# Side-chain swaps in a minibinder against ribosomal protein uL22

The target was bacterial large ribosomal subunit protein uL22.

Target sequence: MEIQAITRYARMSPKKVREVANTITGRPALDAVDLLTIIPRKSARLINKTLKSAIANAENNNNLSADGLKVKFAIVEQGPVLKRFKAGARGTAKPRRKKMSHIRIVLTDGSDKN

Starting binder sequence: QEEEEEEELEEYYDKRFETMVEYYYILLELYAEEEKEDEEEDEEEDEDEEETKEEREEQYEEAMRLLMKMMAKFPRKYRKAFKEIIQQ

Here is the predicted structure of the unmutated complex.
């Protein structure tokens, strides 16, 4: 059984978010929460929030225990690009592109065949 | 029966210790990635952060202190082994 939670339109680069998301793939959900708490990155906080939402979905909607959950996938997709400006030389505006991310956390209940 | 409990407890700490070592290497790798990103500079603008390199270094030192605090709950042989690993 798979349970998911999604955070869309995160104002963070997909590259930076993937670096953290890759650290939790395959880990028990509660270990992932602990690891993300230790990592001193803004993206780790947001990923942890999404992970906790997926855990809550499993507990509240599917009557699963958090102890039995593993992170099956932590997928980061590129969202829309925001156009922003930064002050340039001689007071001109310098265009900037700010990438956004969509974060998808998929948990499994650890159903074993053997 | 007491030997079975001791074996189960030792196996528990062995697995937990492996996890703590993994956390250490993950922190090292993430810190190295941030130094590389600072050279490129294109990722700092996407997060709207004011962090300097010195503040980021302090944050990772604090993360290491938290990891060492988690290790304090381990039996002495694991704490000693962990200190040897991080001093390499």
């Amino acid at each position: 059984m798979e349970i998911q939670a999604i955070t869309r339109y995160a104002r963070m680069s997909p590259k930076k978010v993937r670096e953290v998301a890759n650290t939790i793939t395959g880990r028990p959900a509660l270990d992932a929460v602990d690891l993300l708490t230790i990592i001193p990155r803004k993206s780790a906080r947001l990923i942890n929030k999404t992970l906790k939402s997926a855990i809550a979905n499993a507990e509240n909607n599917n009557n699963l225990s958090a102890d039995g959950l593993k992170v099956k996938f932590a997928i980061v997709e590129q969202g829309p690009v925001l156009k922003r400006f930064k002050a340039g030389a001689r007071g001109t505006a310098k265009p900037r592109r700010k990438k956004m991310s969509h974060i998808r956390i998929v948990l499994t209940d650890g159903s074993d065949k053997n | 029966q007491e030997e079975e409990e001791e074996e189960e407890l030792e196996e528990y700490y062995d697995k937990r210790f492996e996890t703590m070592v993994e956390y250490y290497y993950i922190l090292l790798e993430l810190y190295a990635e941030e130094e590389k990103e600072d050279e490129e500079e294109d990722e700092e603008e996407d997060e709207d952060e004011e962090e300097t390199k010195e503040e980021r270094e302090e944050q990772y030192e604090e993360a290491m202190r938290l990891l060492m605090k988690m290790m304090a709950k381990f039996p002495r042989k694991y704490r000693k082994a962990f200190k040897e690993i991080i001093q390499q």

All structures and binding changes described here were computed predictions for each mutant, and none was measured.

## 1. Y23H/E34D

In binder helix 1, Y23 hydrogen-bonded to the target's D31 backbone and lay against L35 and I38, while E34 formed a salt bridge with target R41. Predicted binding moved downward relative to the starting design, which remained the current lead. D34 kept the bridge, but H23 touched only target L35, suggesting that the lost tyrosine contacts mattered.

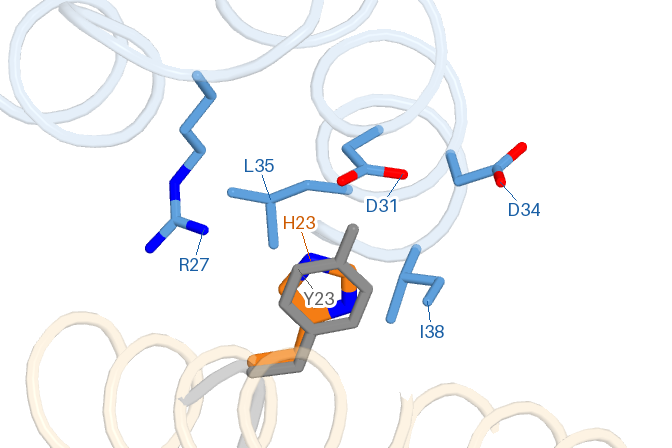
Y23H near target D31, L35 and I38, with the old side chain gray, the new orange and target residues blue. Each close-up shows one of several predicted models, with close polar atoms joined by dashes; some don't hold up in repeat predictions, and the text doesn't count them.

## 2. E37D/E51R

Binder E37, in helix 1, sat near the like-charged target E19; loop residue E51 had no stable partner. The mutant was predicted to outperform the current lead and replaced it. D37, still near target E19, paired with K15, and R51 hydrogen-bonded to the target's P40 backbone despite the nearby positive R41. Either new bond could explain the gain.

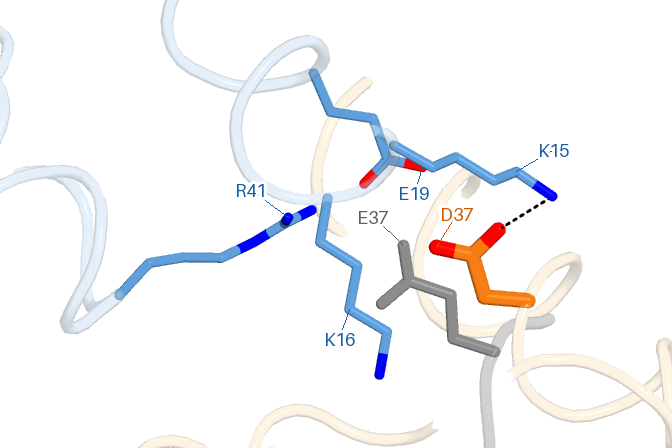
E37D near target K15 and E19.

## 3. T19V/D46N

Binder T19, in helix 1, made no lasting contact; loop residue D46 touched target M12 and S13, bonding to the latter's backbone. Introducing both swaps gave tighter predicted binding, and they were carried forward. V19 remained unengaged and N46 only grazed target K16 and K98, so their contacts did not explain the result. Elsewhere, binder R16 paired with target D31 and binder A63 reached target I38.

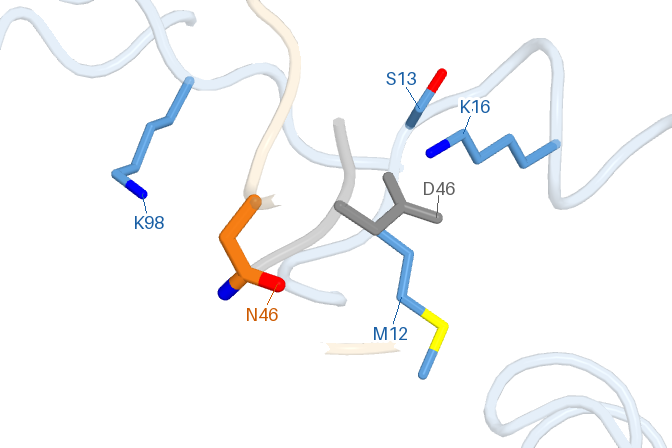
D46N near target M12, S13, K16 and K98.

## 4. E44D/E45T

In the binder loop, E44 formed a salt bridge with target K99, and E45 brushed target K98. Modeling suggested that the mutant roughly retained its affinity, and the current lead stood. Both new residues made only glancing contacts, so that bridge seemed dispensable.

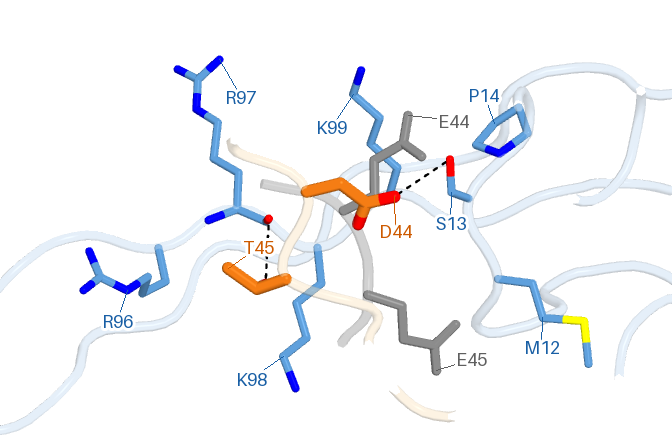
E44D/E45T near target S13, R97, K98 and K99.

## 5. R16H/Q59N

Binder R16, in helix 1, paired with target D31, and Q59, in helix 2, rested on target P40. With these swaps, computed binding appeared diminished. N59 still met the proline, whereas the shorter, largely neutral H16 had no partner, pointing to the lost salt bridge.

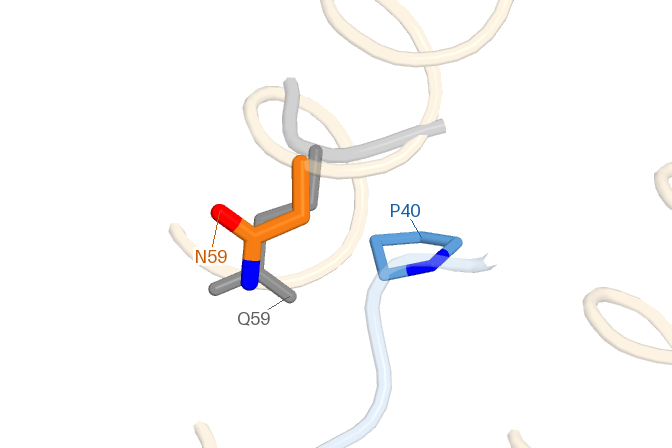
Q59N beside target P40.

## 6. E45I/E50K

In the binder loop, E45 grazed target K98 and E50 had no regular partner. Modeled binding moved upward, and this mutant became the current lead. K50 stayed free, but I45 settled against target K15 and K16, plausibly along their hydrocarbon stems. The loop may also have sat better, as binder D42 paired with target K15 and binder N46 met target K98 and K99.

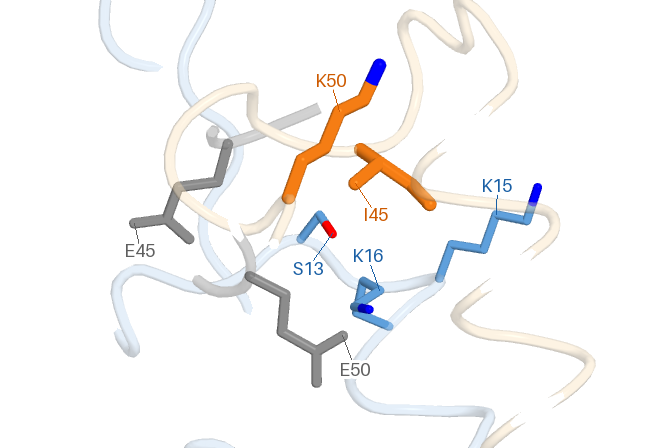
E45I/E50K near target K15 and K16, with the old binder overlaid on the new pose.

## 7. Y23I/R56I

Binder Y23 engaged target D31, L35 and I38; R56, in helix 2, had no persistent contact. This pair was predicted to underperform the current lead by a wide margin. I56 remained unengaged, and I23 kept the nonpolar contacts without the hydrogen bond, suggesting that hydrophobicity alone was insufficient. Binder L30 also left target E19 and T23.

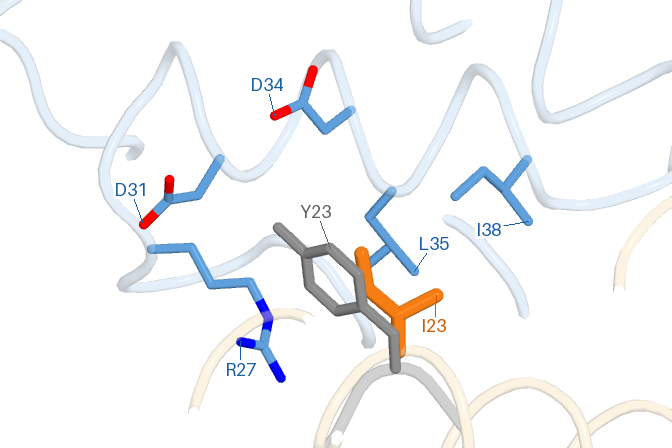
Y23I near target D31, L35 and I38.

## 8. I45E/Y60V

Binder I45 lay against target K15 and K16, while Y60, in helix 2, covered target P40 and hydrogen-bonded to R41. The swaps gave far looser predicted binding. The mutant could not be placed reliably, so its contacts were unknown. Earlier leads had tolerated E45, which cast suspicion on the loss of the tyrosine.

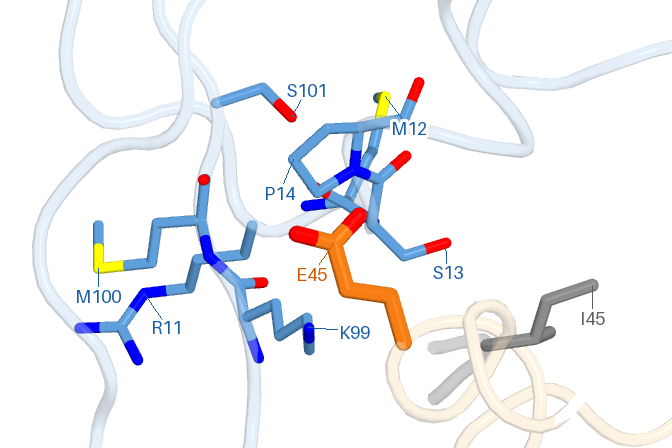
I45E near target M12, S13 and K99, with the mutant overlaid on the earlier pose.

## 9. N46D/A63G

Binder N46 touched target K98 and K99, bonding to the latter's backbone; A63, in helix 2, sat against target I38 and P40. Modeling suggested a large loss of affinity, with no dependable bound arrangement. Since earlier leads carried D46, the likelier cause was glycine, which removes a packing methyl group and tends to destabilize helices.

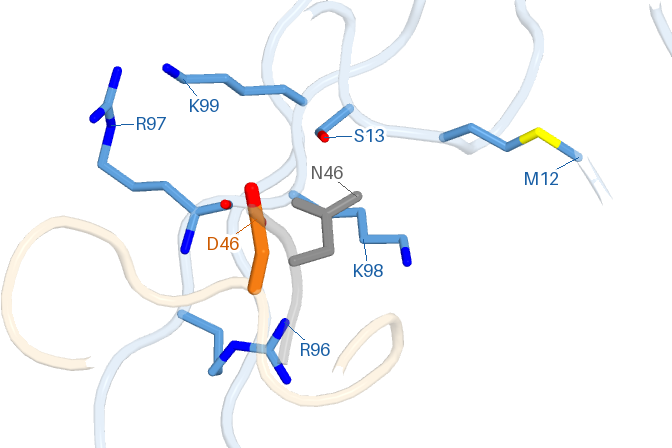
N46D near target K98 and K99.

## 10. Y23R/R51E

Binder Y23 and R51 hydrogen-bonded to the target backbone at D31 and P40, respectively. In this mutant, predicted binding appeared greatly diminished. R23 formed salt bridges with target D31 and D34, and E51 with target K16, but both backbone bonds disappeared, as did binder R16's bridge. Complementary charges apparently could not replace the original fit.

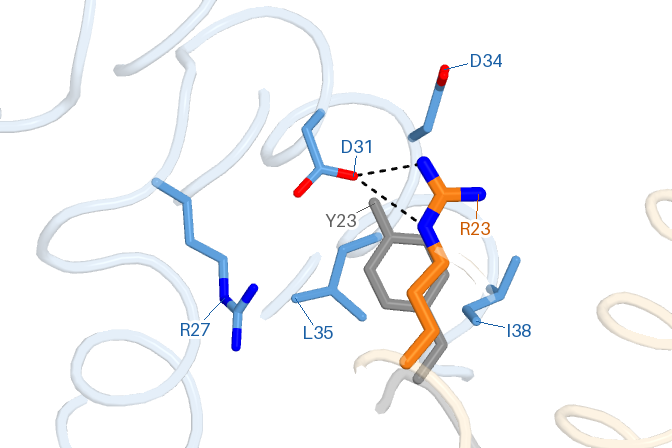
Y23R near target D31, D34 and L35.

## 11. E34V/E47Q

Binder E34 paired with target R41, and loop residue E47 with target R96. Computed binding moved sharply downward from the current lead. Neither neutral replacement held a contact, and binder L30 lost its backbone hydrogen bond to target R41. One or both acids probably helped to secure the binder on this basic surface.

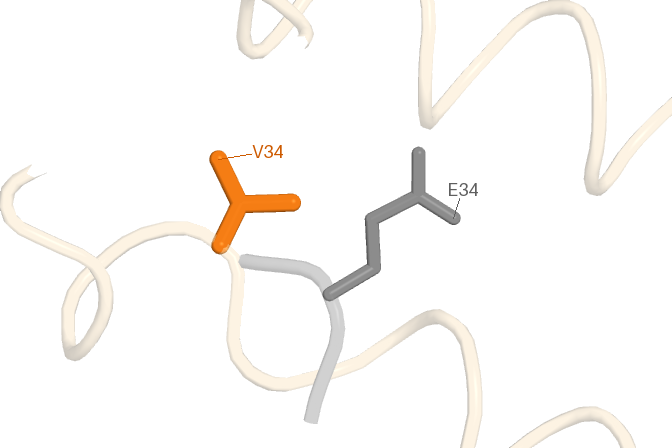
E34V, with the old binder overlaid on the new pose and no target residue near enough to draw.

## 12. R51E/Y60M

Binder R51 bonded to the target's P40 backbone, and Y60 engaged target P40 and R41. The mutant was predicted to fall far short of the current lead. E51 formed salt bridges with target K16 and R41, but M60 made no stable contact. Losing the hold around the proline seemed to outweigh the improved charge pairing.

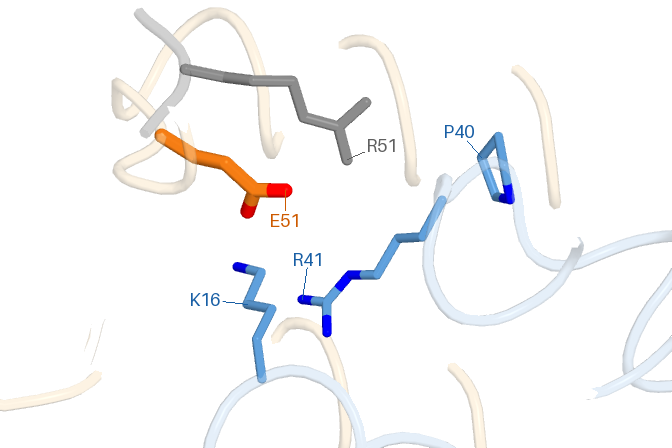
R51E near target K16, P40 and R41.

## 13. Y23H/E34Y

Binder Y23 contacted target D31, L35 and I38, and E34 paired with target R41. Introducing these swaps gave much looser modeled binding. H23 kept only target L35, and Y34 found no partner. The drop was steeper than with Y23H/E34D, consistent with a benefit from an acid at binder position 34, although the leads differed.

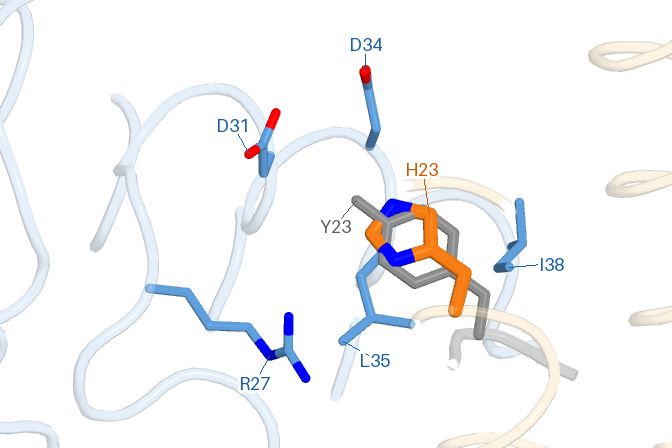
Y23H near target D31, L35 and I38.

## 14. L30A/I45L

Binder L30, in helix 1, nestled among target E19, T23 and I39, and I45 lay on target K15 and K16. Modeling suggested that the binder lost much of its affinity. No trustworthy placement emerged. Alanine may have left a gap beneath the helix, though the altered branching at binder position 45 could also have contributed.

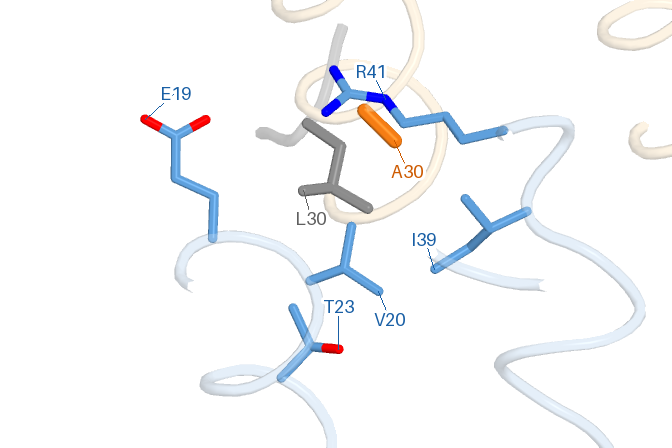
L30A near target E19, T23 and I39.

## 15. Y23L/I26L

Binder Y23 met target D31, L35 and I38; I26, one helical turn along, touched target T23 and L35. With both leucines present, computed binding appeared reduced. L23 preserved the nonpolar contacts but lacked the hydrogen bond, and L26 kept only target T23. Either the missing hydroxyl or the changed shapes could have been responsible.

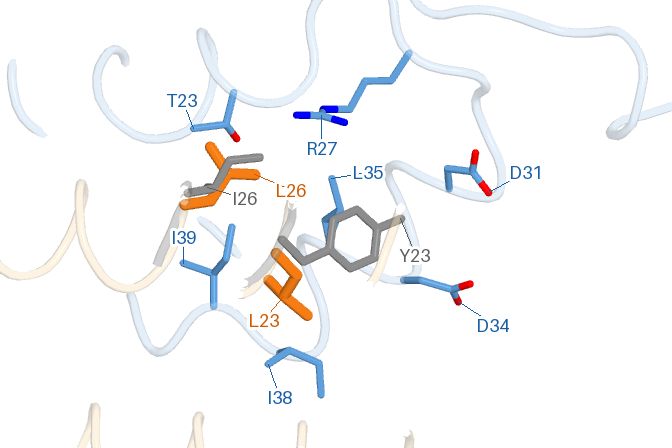
Y23L/I26L near target T23, D31, L35 and I38.

## 16. Y23F/I45D

Binder Y23 bonded to the target's D31 backbone, and I45 rested against target K15 and K16. Predicted binding moved downward. F23 lay against target D31, D34, L35 and I38 without that bond, while D45 merely skimmed target R96 and K98, and several loop contacts lapsed. The hydroxyl's contribution could not be separated from the isoleucine's.

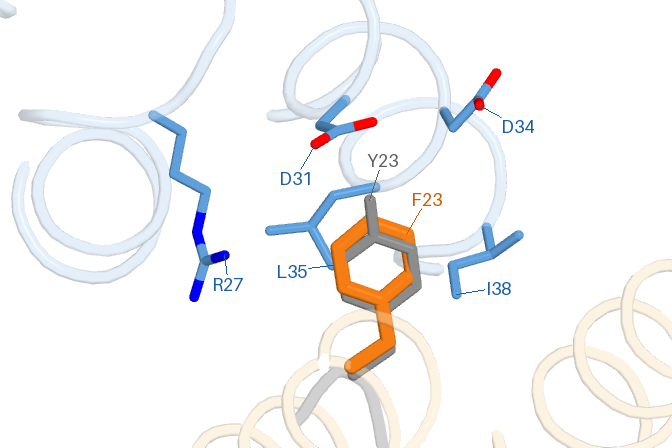
Y23F near target D31, D34, L35 and I38.

## 17. E34D/R51L

Binder E34 paired with target R41, and R51 bonded to the target's P40 backbone. This combination was predicted to underperform the current lead. Binder D34 lost the bridge, and L51 only brushed target K16 and R41. The shorter acid may have held less dependably, and leucine's side chain cannot donate a hydrogen bond.

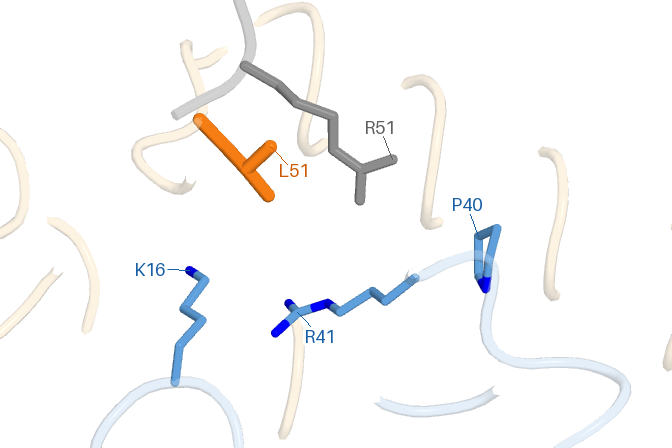
R51L near target K16, P40 and R41.

## 18. L27M/E43Q

Binder L27, in helix 1, fitted against target I38 and I39; loop residue E43 grazed target K99. The swaps gave far looser computed binding. Q43 remained peripheral, whereas M27 lost target I38, and binder R51 and Y60 released target P40. Branched leucine may have seated the binder in a way that flexible methionine could not.

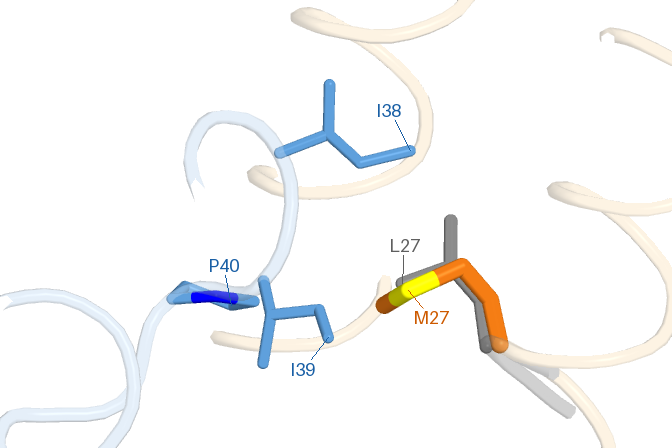
L27M near target I38, I39 and P40.

## 19. Y23H/N46D

Binder Y23 and N46 hydrogen-bonded to the target backbone at D31 and K99, respectively. Modeling suggested that the mutant lost affinity. H23 again touched only target L35, and D46 scarcely reached target K98, so the missing backbone bonds offered a plausible explanation.

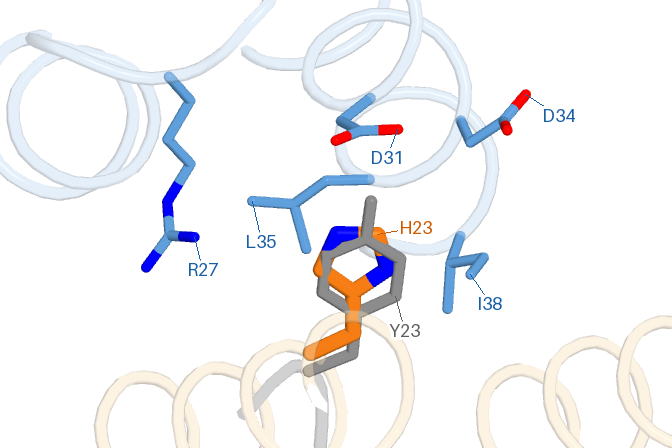
Y23H near target D31, L35 and I38.

## The final design and the target's preferences

The best design was mutant 6, carrying T19V/E37D/E45I/D46N/E50K/E51R, and it was predicted to bind far better than the starting design.

Final binder sequence: QEEEEEEELEEYYDKRFEVMVEYYYILLELYAEEEKDDEEEDEEINEDEKRTKEEREEQYEEAMRLLMKMMAKFPRKYRKAFKEIIQQ

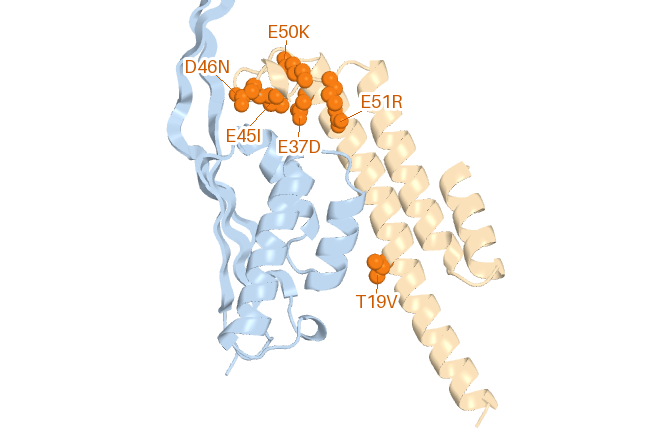
The final complex, with the target pale blue, the binder pale orange and side chains that differ from the start as orange spheres.

Because swaps came in pairs, preferences at single positions remained inferences. The predictions favored branched nonpolar residues in binder helix 1 (I26, L27 and L30) over target T23, L35, I38 and I39. They also favored tyrosine at binder position 23, where every replacement lost the bond to the target's D31 backbone. Flanking charges suited this patch, with binder R16 facing target D31 and binder E34 facing target R41.

Around target P40, the predictions favored binder R51 as a hydrogen-bond donor, aromatic Y60 and compact A63. Against the target's lysines and arginines, they favored binder D37 and an acidic loop interrupted by nonpolar I45 and neutral N46. They argued against trimming or reshaping the packed side chains, neutralizing binder E34 and E47 together, and trading hydrogen bonds to the target backbone for additional salt bridges.